The starting design is a 65-residue minibinder aimed at prephenate dehydratase from Alteromonadales.

Target: MLTIATLGPKDTFSDLATKRYIQAIQAKQPVQTADIKYYGTLTQTFQAVGKECQLGVLPIENLSEGYVQVVLDQLLDTKLSVISELLLPIQFSFAGFCEEMSDLTDLYVQFVAHGQCAEFINSLEGVKIHNTQSNIESLVLAKKHGKNAGAIIPQHALAHAQDANIINNDVTNYANNQTRFLVLSETPQARIADKEYKTTLVVNNKQDCPGVLGNIVSAFALQKVNLTSIMSRPTRSQIGNYHFFIDIDGHQEDQHIATALAEIQSSYDVTVIGSYIKALN

Starting binder: SLTLDDLLERLPDAARNGRDGSIRFFDDRAIVHIDLDDDYVLVMEFPKRDGRYTLRRVYINRRSR

The predicted pose of the binder on its target:
């Protein structure tokens, strides 16, 4: 029995990501059982790993919003290991309780989803837009309003809108919008031969100097290491000091990566958060 | 059009002003995020051609945090 922490409630993108991770485990170990525990905040979810739960599934990045700062902050001080990543496509659907789109007068949409569906929403004429605090609230309010209303909800939540008269399966404006999740564990995962890996690391500069990022990127480039992401966060301790969270293709035990890290370590503090198998999906 | 070094400089510049920033690299483009405040993020899309980056879209999204 695996116990897995995730951000609740049910039918969120975090819940879907967690269920997909469980399915991937069960595809390899069909008798493996899992229990999902739902938490009210990302901080509570993170802190449950290694206490109430063996694993945690936490969002780290969304292509439309950037990095999830509260999760990054906790990764700085954690003894947890990243053992996997998941990529979850973000798709929103329209569910209309009107008989025709011309009857629509009121649209209910969660405030984040609003921006991700802006092209669709802006195409609507004479429609009052109500921003809500949750996708469930959007659906509930649209149903209460009745035959002149609709909601924007995640595509996977259409199961709760089977009484809608009009469905548009995809009203999302960002091509390939996705949320990246990390799977955290107390126990690091042993390297599996012939798997493609990603490594997440933190680099701290000791002084604010021109070209810090250029030096880091050059060290990776000299070793032909592909860098996929950089996140910069200012520290509170000194002006001009900041953390760089960096994702690279490869495993920290690969010789060319170890060489690049040694070069960077000659000038900067480097901490490897984890090497983990790349998401295929 | 920007060089990679020009693109990278956006992150230290944001950090010196107390703002988080990030760059995500794809084969055909880079996506830059700069935090405006607790609720909003500036998003800049840069198609990549021949090692150079050209700003294509700028928009502001409300974040879920």
């Amino acid at each position: 029995m695996l116990t897995i922490a995730t951000l609740g409630p049910k039918d969120t993108f975090s819940d879907l990501a967690t269920k997909r991770y469980i399915q991937a485990i069960q595809a390899k170990q069909p008798v493996q059982t899992a229990d999902i525990k739902y938490y009210g905040t990302l901080t509570q979810t993170f802190q449950a790993v290694g206490k109430e739960c063996q694993l945690g599934v936490l969002p780290i990045e969304n292509l439309s919003e950037g990095y999830v700062q509260v999760v990054l902050d906790q990764l700085l001080d954690t003894k947890l290991s990243v053992i996997s990543e998941l990529l979850l496509p973000i798709q929103f659907s329209f569910a209309g309780f009107c008989e025709e789109m011309s009857d629509l007068t009121d649209l209910y949409v969660q405030f984040v989803a609003h921006g991700q569906c802006a092209e669709f929403i802006n195409s609507l004429e004479g429609v009052k837009i109500h921003n809500t605090q949750s996708n469930i609230e959007s659906l509930v309010l649209a149903k209460k309003h009745g035959k002149n209303a609709g909601a924007i909800i995640p595509q996977h939540a259409l199961a709760h809108a089977q009484d809608a008269n009009i469905i548009n399966n995809d009203v999302t404006n960002y091509a390939n919008n996705q949320t990246r999740f990390l799977v955290l564990s107390e126990t690091p995962q042993a390297r599996i031969a012939d798997k493609e890996y990603k490594t997440t690391l933190v680099v701290n500069n000791k002084q604010d100097c021109p070209g810090v990022l250029g030096n880091i990127v050059s060290a990776f480039a000299l070793q032909k290491v592909n860098l996929t992401s950089i996140m910069s966060r200012p520290t509170r301790s000194q002006i001009g000091n900041y953390h760089f969270f960096i994702d690279i293709d490869g495993h920290q035990e690969d010789q060319h990566i170890a060489t690049a890290l040694a070069e960077i370590q000659s000038s900067y503090d480097v901490t490897v958060i984890g090497s983990y198998i790349k998401a295929l999906n | 059009s920007l060089t990679l070094d020009d693109l990278l400089e956006r992150l230290p510049d944001a950090a010196r002003n107390g703002r988080d920033g990030s760059i995500r690299f794809f084969d055909d483009r880079a996506i830059v995020h700069i935090d405006l405040d607790d609720d909003y993020v500036l998003v800049m899309e840069f198609p990549k051609r021949d090692g150079r980056y050209t700003l294509r879209r700028v928009y502001i999204n409300r974040r879920s945090r």

The binder's first strand pairs with the target's T228, I230 and S232 through backbone hydrogen bonds. Its helix rests against the target's L213, V217 and Y242, while its other strands and tail meet the target's L63 to Q69 stretch. All structures and binding effects here come from computation rather than measurement. Each design is compared with the baseline, the best design so far.

## Serine 64

Following S64R, how does the binder compare with the baseline? It is predicted to bind worse. In the binder's tail, S64 hydrogen-bonds to the target's E65 through both backbone and side chain, and touches target V112. Arginine keeps only the backbone bond, suggesting that a short polar group fits better than a long one, even of complementary charge.

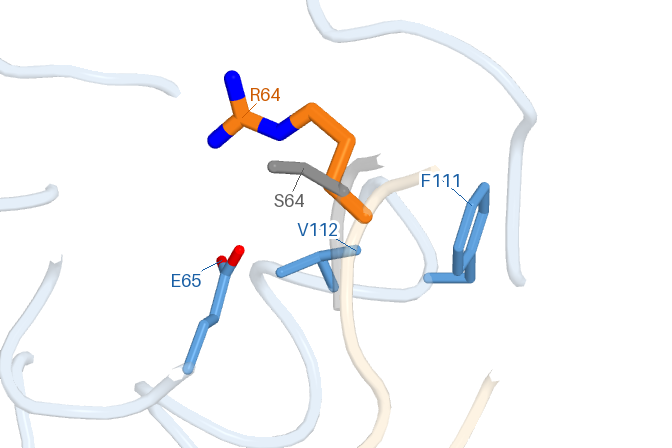
S64R near target E65, F111 and V112, with the old side chain gray, the new one orange and target residues blue. Each close-up shows one of several predicted models, with close polar atoms joined by dashes; the text goes by what most predictions agree on, which may be fewer bonds.

## Positions 15 and 24

Does A15F+R24Y bind less or more avidly? Far less, by prediction, with no reliable pose. The binder's helical A15 sat against target Y242, and its strand residue R24 formed a salt bridge with target E61. Crowding or the lost charge could be responsible.

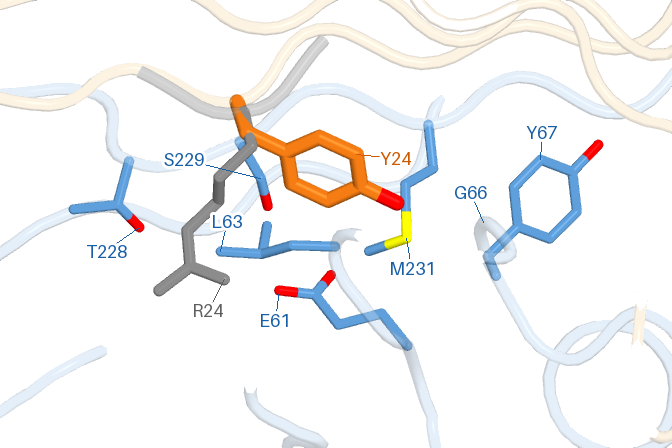
R24Y with target E61, L63, Y67 and M231.

## Arginines 16 and 19

What does R16I+R19K do to the interaction? It loosens it greatly in the model, leaving the binder's placement uncertain. Isoleucine cannot reproduce the salt bridge from the binder's helical R16 to target D208. Its loop residue R19 only grazed target P234, but the two effects cannot be separated.

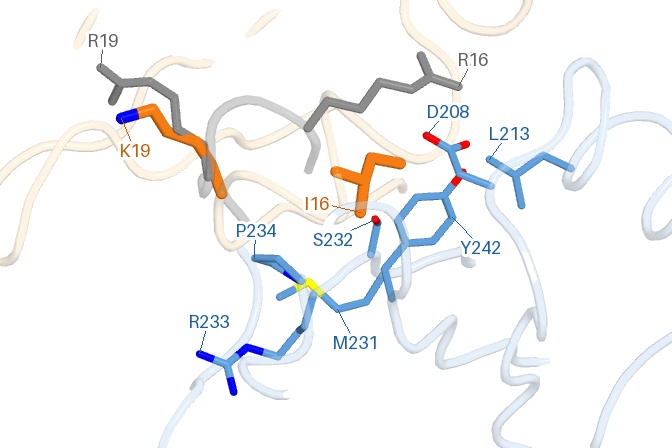
R16I+R19K laid onto the earlier pose, near target D208, P234 and Y242.

## Alanine 15

Which way does A15G shift affinity? Downward, the prediction says. Without its methyl group, binder position 15 leaves target Y242 and merely brushes target P234. Binder L8 also loses target L213, so the helix may sit less snugly.

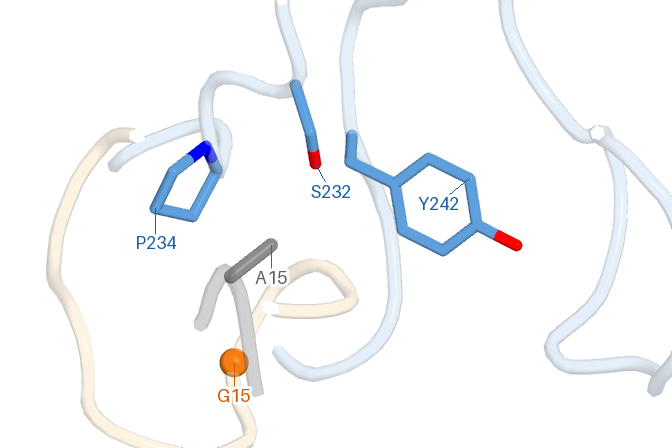
A15G beside target S232, P234 and Y242.

## Arginine 65

Does R65F leave binding intact? Yes, and it is predicted to improve it. The binder's terminal arginine hardly reached target E65 and Q69, whereas phenylalanine settles against target P59, N62 and V68. The ring probably gains by covering this largely nonpolar patch. R65F joins the baseline.

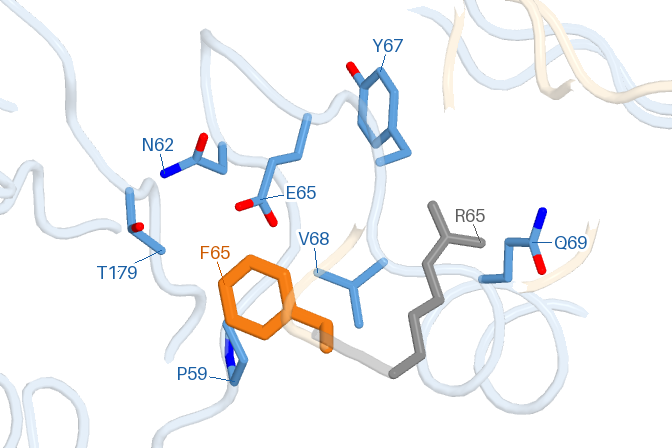
R65F with target P59, N62, E65, V68 and Q69.

## Positions 15 and 31

Does A15G+I31V make a weaker binder? Yes, far weaker in the prediction, and no dependable pose emerges. Both mutations trim nonpolar contacts: binder A15 touched target P234 and Y242, and I31, on the binder's second strand, touched target L63. The losses may compound.

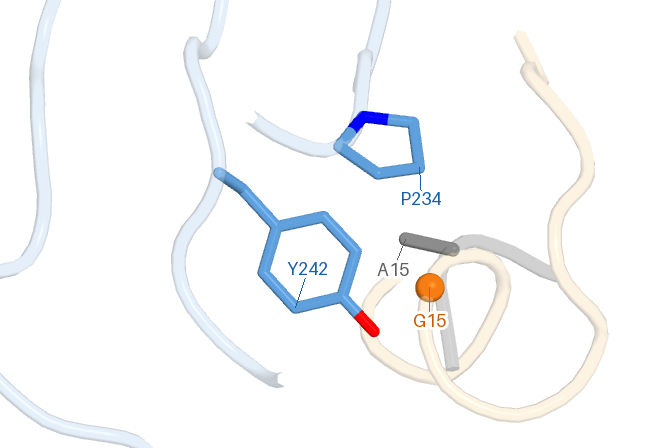
A15G near target P234 and Y242.

## Arginine 16

How does the binder compare after R16A? It is expected to bind worse. The salt bridge to target D208 disappears, and alanine only skims target Y242. This single mutation suggests that the charge pair helps hold the helix in this baseline.

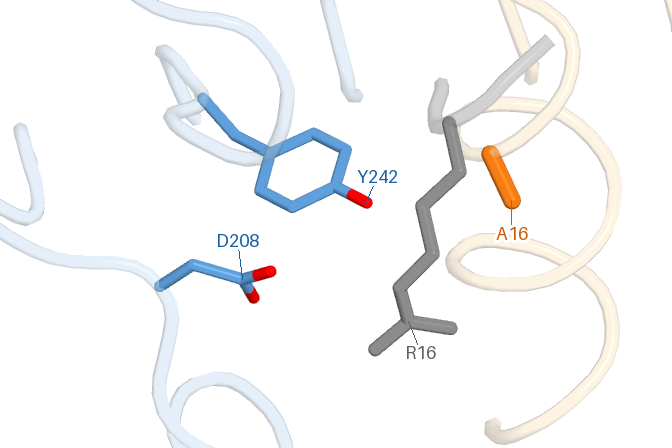
R16A with target D208 and Y242.

## Phenylalanine 65

Is F65W less or more avid? About equally avid, as modelled. Tryptophan keeps target P59 and V68, exchanges target N62 for L42, and hydrogen-bonds to target E65. The patch seems to accept either ring, and the baseline keeps phenylalanine.

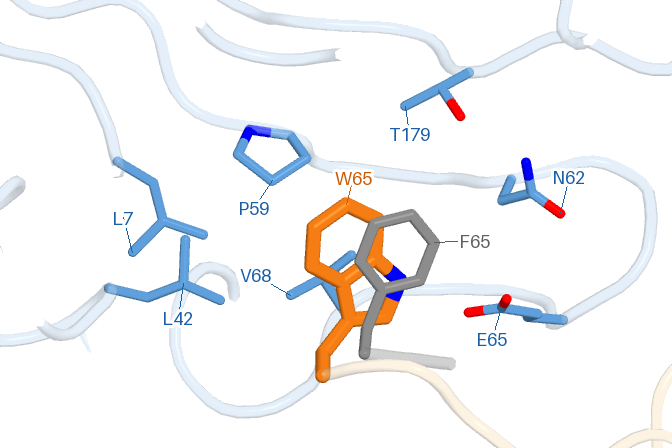
F65W among target L42, P59, N62, E65 and V68.

## Phenylalanine 25

What does F25W do to the interaction? It is predicted to loosen it sharply. On the binder's pairing strand, F25 lies against target T228 and I230 and makes a backbone bond to T228. Tryptophan retains all this and adds target L227 and S229, so the contacts do not explain the drop.

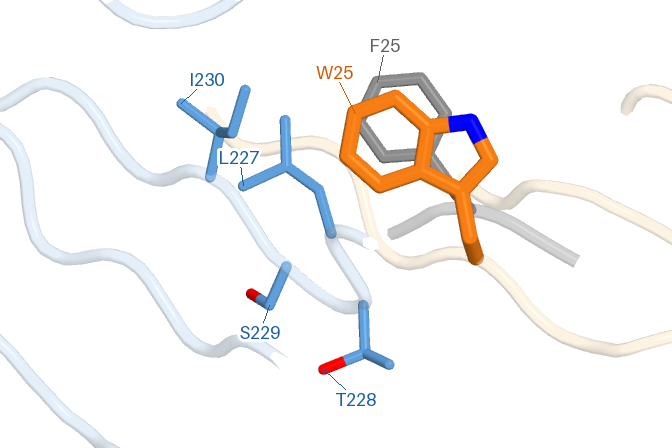
F25W against target L227, T228, S229 and I230.

## Positions 15 and 21

Where does A15G+G21S send affinity? Steeply downward, by computation. Binder position 21 keeps its backbone bond to target S232, but position 15 now scarcely touches target P234 and Y242. Binder L8 loses target L213, and binder L11 and F25 lose target I230. Either mutation, or both, may unsettle this hydrophobic cluster.

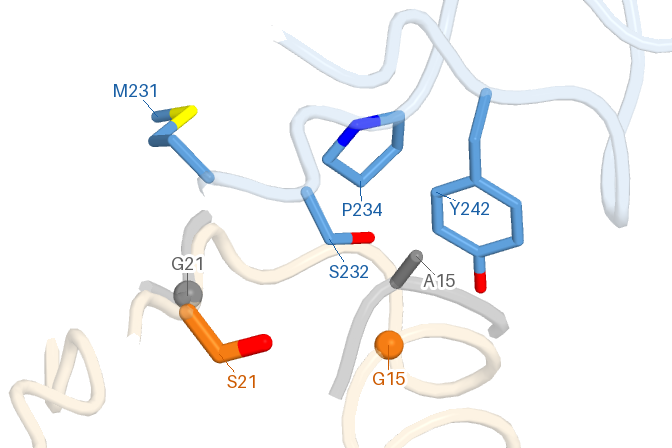
A15G+G21S with target M231, S232, P234 and Y242.

## Positions 12 and 33

Does binding survive P12K+H33F? Yes, and the model has it improving. On the binder's second strand, H33 hydrogen-bonded to the backbone of target L63 and G66. Phenylalanine gives up those bonds and lies along target L63, S64, E65 and G66. In the helix, P12 grazed target Y242, and lysine just reaches target G211 and L213.

Elsewhere, binder I23 gains a hydrogen bond to target S229 and binder F65 reaches target L7. Broader ring packing is a plausible reason for the gain, though lysine may also suit the helix better than proline. Neither is tested alone, and both enter the baseline.

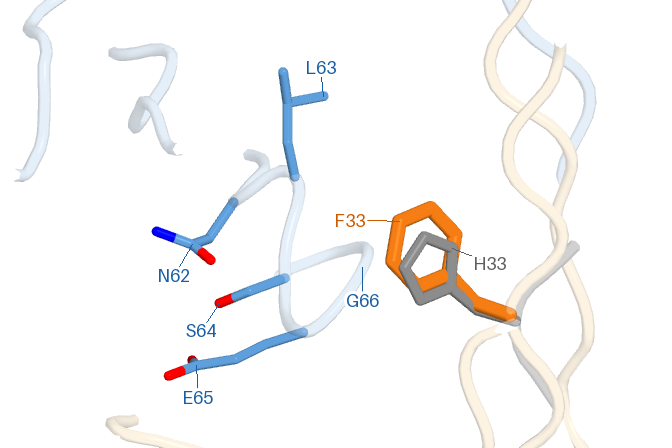
H33F along target N62, L63, S64, E65 and G66.

## Positions 25 and 31

Is F25L+I31V a weaker binder? Yes, according to the prediction. Leucine keeps target L227 and T228 but loses target I230, and valine gives up isoleucine's faint contact with target L63. Binder L8 replaces L11 against target L213. The shorter side chains may leave the interface underfilled.

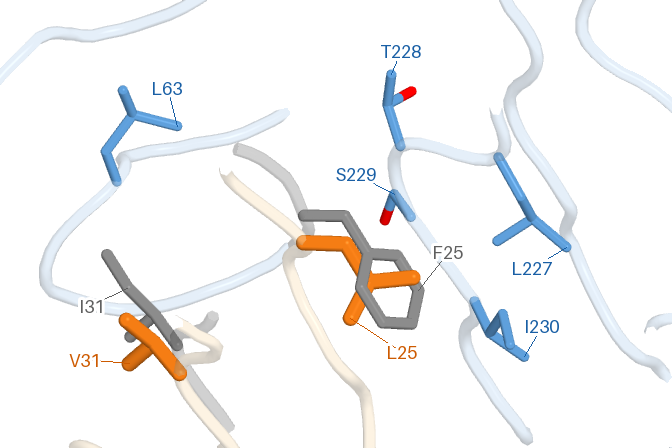
F25L+I31V with target L63, L227, T228 and I230.

## Positions 16 and 18

Following R16I+G18M, how does binding compare? It is predicted to be much worse, with no trustworthy pose. In this baseline, binder R16 only brushes target Y242, and the loop residue G18 target P234, so lost contacts explain little. The loop may need glycine's flexibility, or the helix may tolerate branched isoleucine poorly.

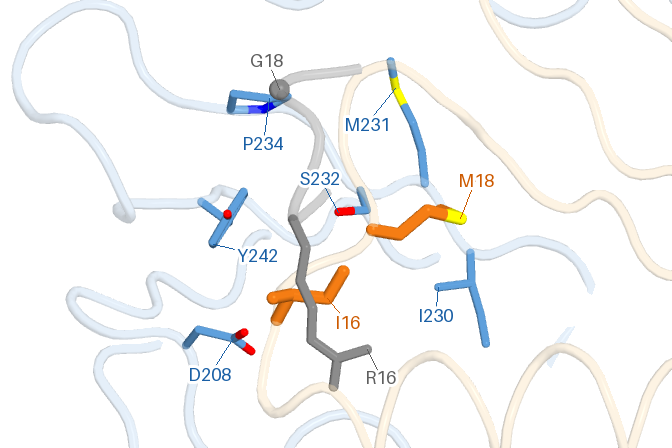
R16I+G18M laid onto the earlier pose, near target D208, P234 and Y242.

## Alanine 15 again

Is A15G less or more avid on the present baseline? About equally avid, by prediction. Glycine replaces packing against target Y242 with a backbone hydrogen bond to it, while binder L11 loses target I230. The new bond may compensate, which would make this mutation's cost depend on its surroundings. Alanine stays.

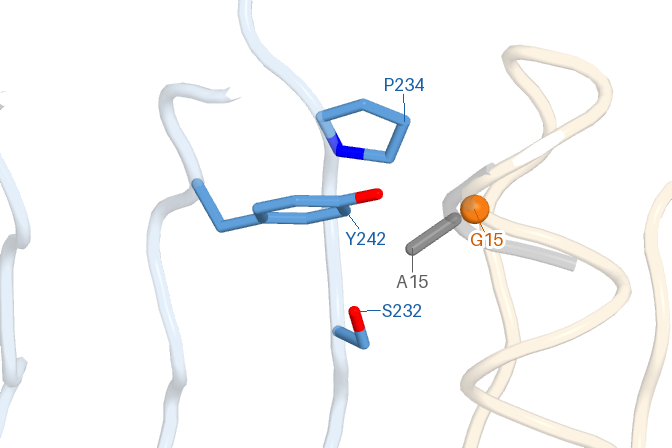
A15G next to target S232, P234 and Y242.

## Arginine 57

What does R57K do to the interaction? Nothing notable, as modelled. On the binder's last strand, R57 leans on target Y174, whereas lysine finds no lasting partner. That contact appears dispensable, and the baseline is unchanged.

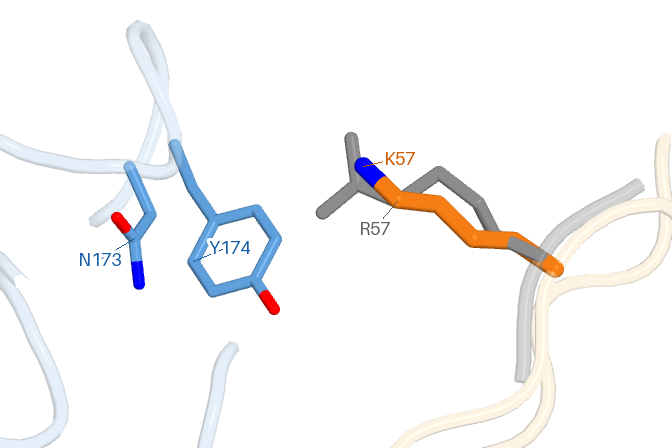
R57K near target N173 and Y174.

## Positions 63 and 65

In which direction does R63L+F65A move affinity? It is expected to fall. In the binder's tail, leucine rests on target E65, which R63 hardly touched. Alanine, however, abandons the ring's contacts with target L7, L42, P59 and V68. That loss is the likelier cause, given the earlier gain from R65F alone.

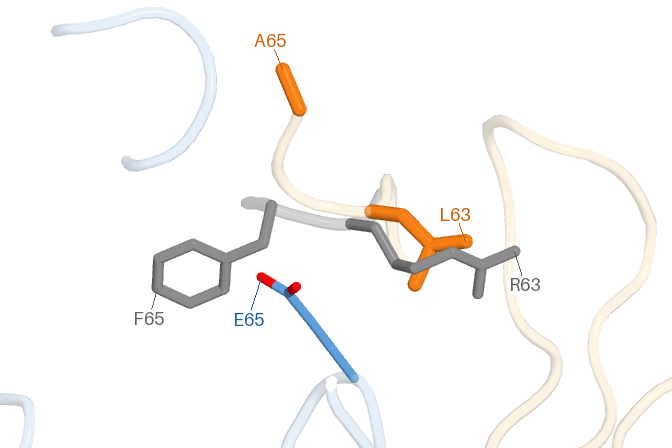
R63L+F65A near target E65, with the old binder laid onto the new pose.

## What the target asks of a binder

The best design carries P12K+H33F+R65F and is predicted to bind far better than the start, with a confidently modelled interface.

Final binder: SLTLDDLLERLKDAARNGRDGSIRFFDDRAIVFIDLDDDYVLVMEFPKRDGRYTLRRVYINRRSF

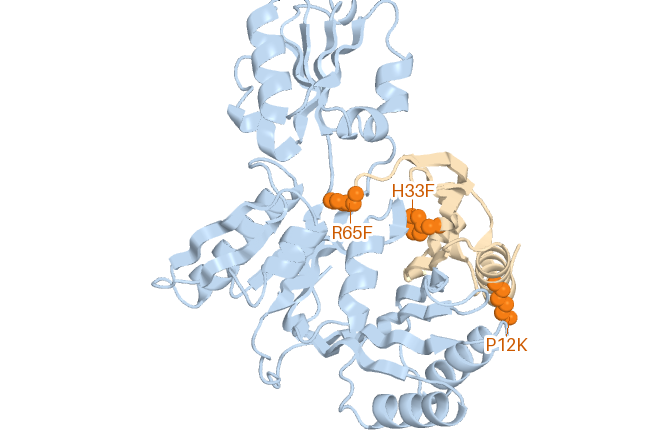
The final complex, with the target pale blue, the binder pale orange and side chains that differ from the start as orange spheres.

The predictions favor keeping the backbone pairing of binder G21, I23 and F25 with target S232, I230 and T228. Beside it, binder L8 and L11 cover the target's hydrophobic V217, L213 and I230, and binder D20 and R24 form salt bridges with target R233 and E61, although these side chains are never tested singly.

The clearest predicted gain comes from an aromatic ring at binder position 65, phenylalanine or tryptophan, against target P59 and V68. Phenylalanine at binder 33, along target L63 to G66, is favored together with lysine at 12. Elsewhere on the binder, the predictions prefer phenylalanine at 25, serine over arginine at 64, a small residue at 15 and arginine at 16, while 57 accepts lysine.

They argue against tryptophan at binder 25, despite its extra contacts, and against stripping the ring from 65. Replacing binder G18 or G21, or shortening I31, also looks risky, though each is seen only alongside another mutation.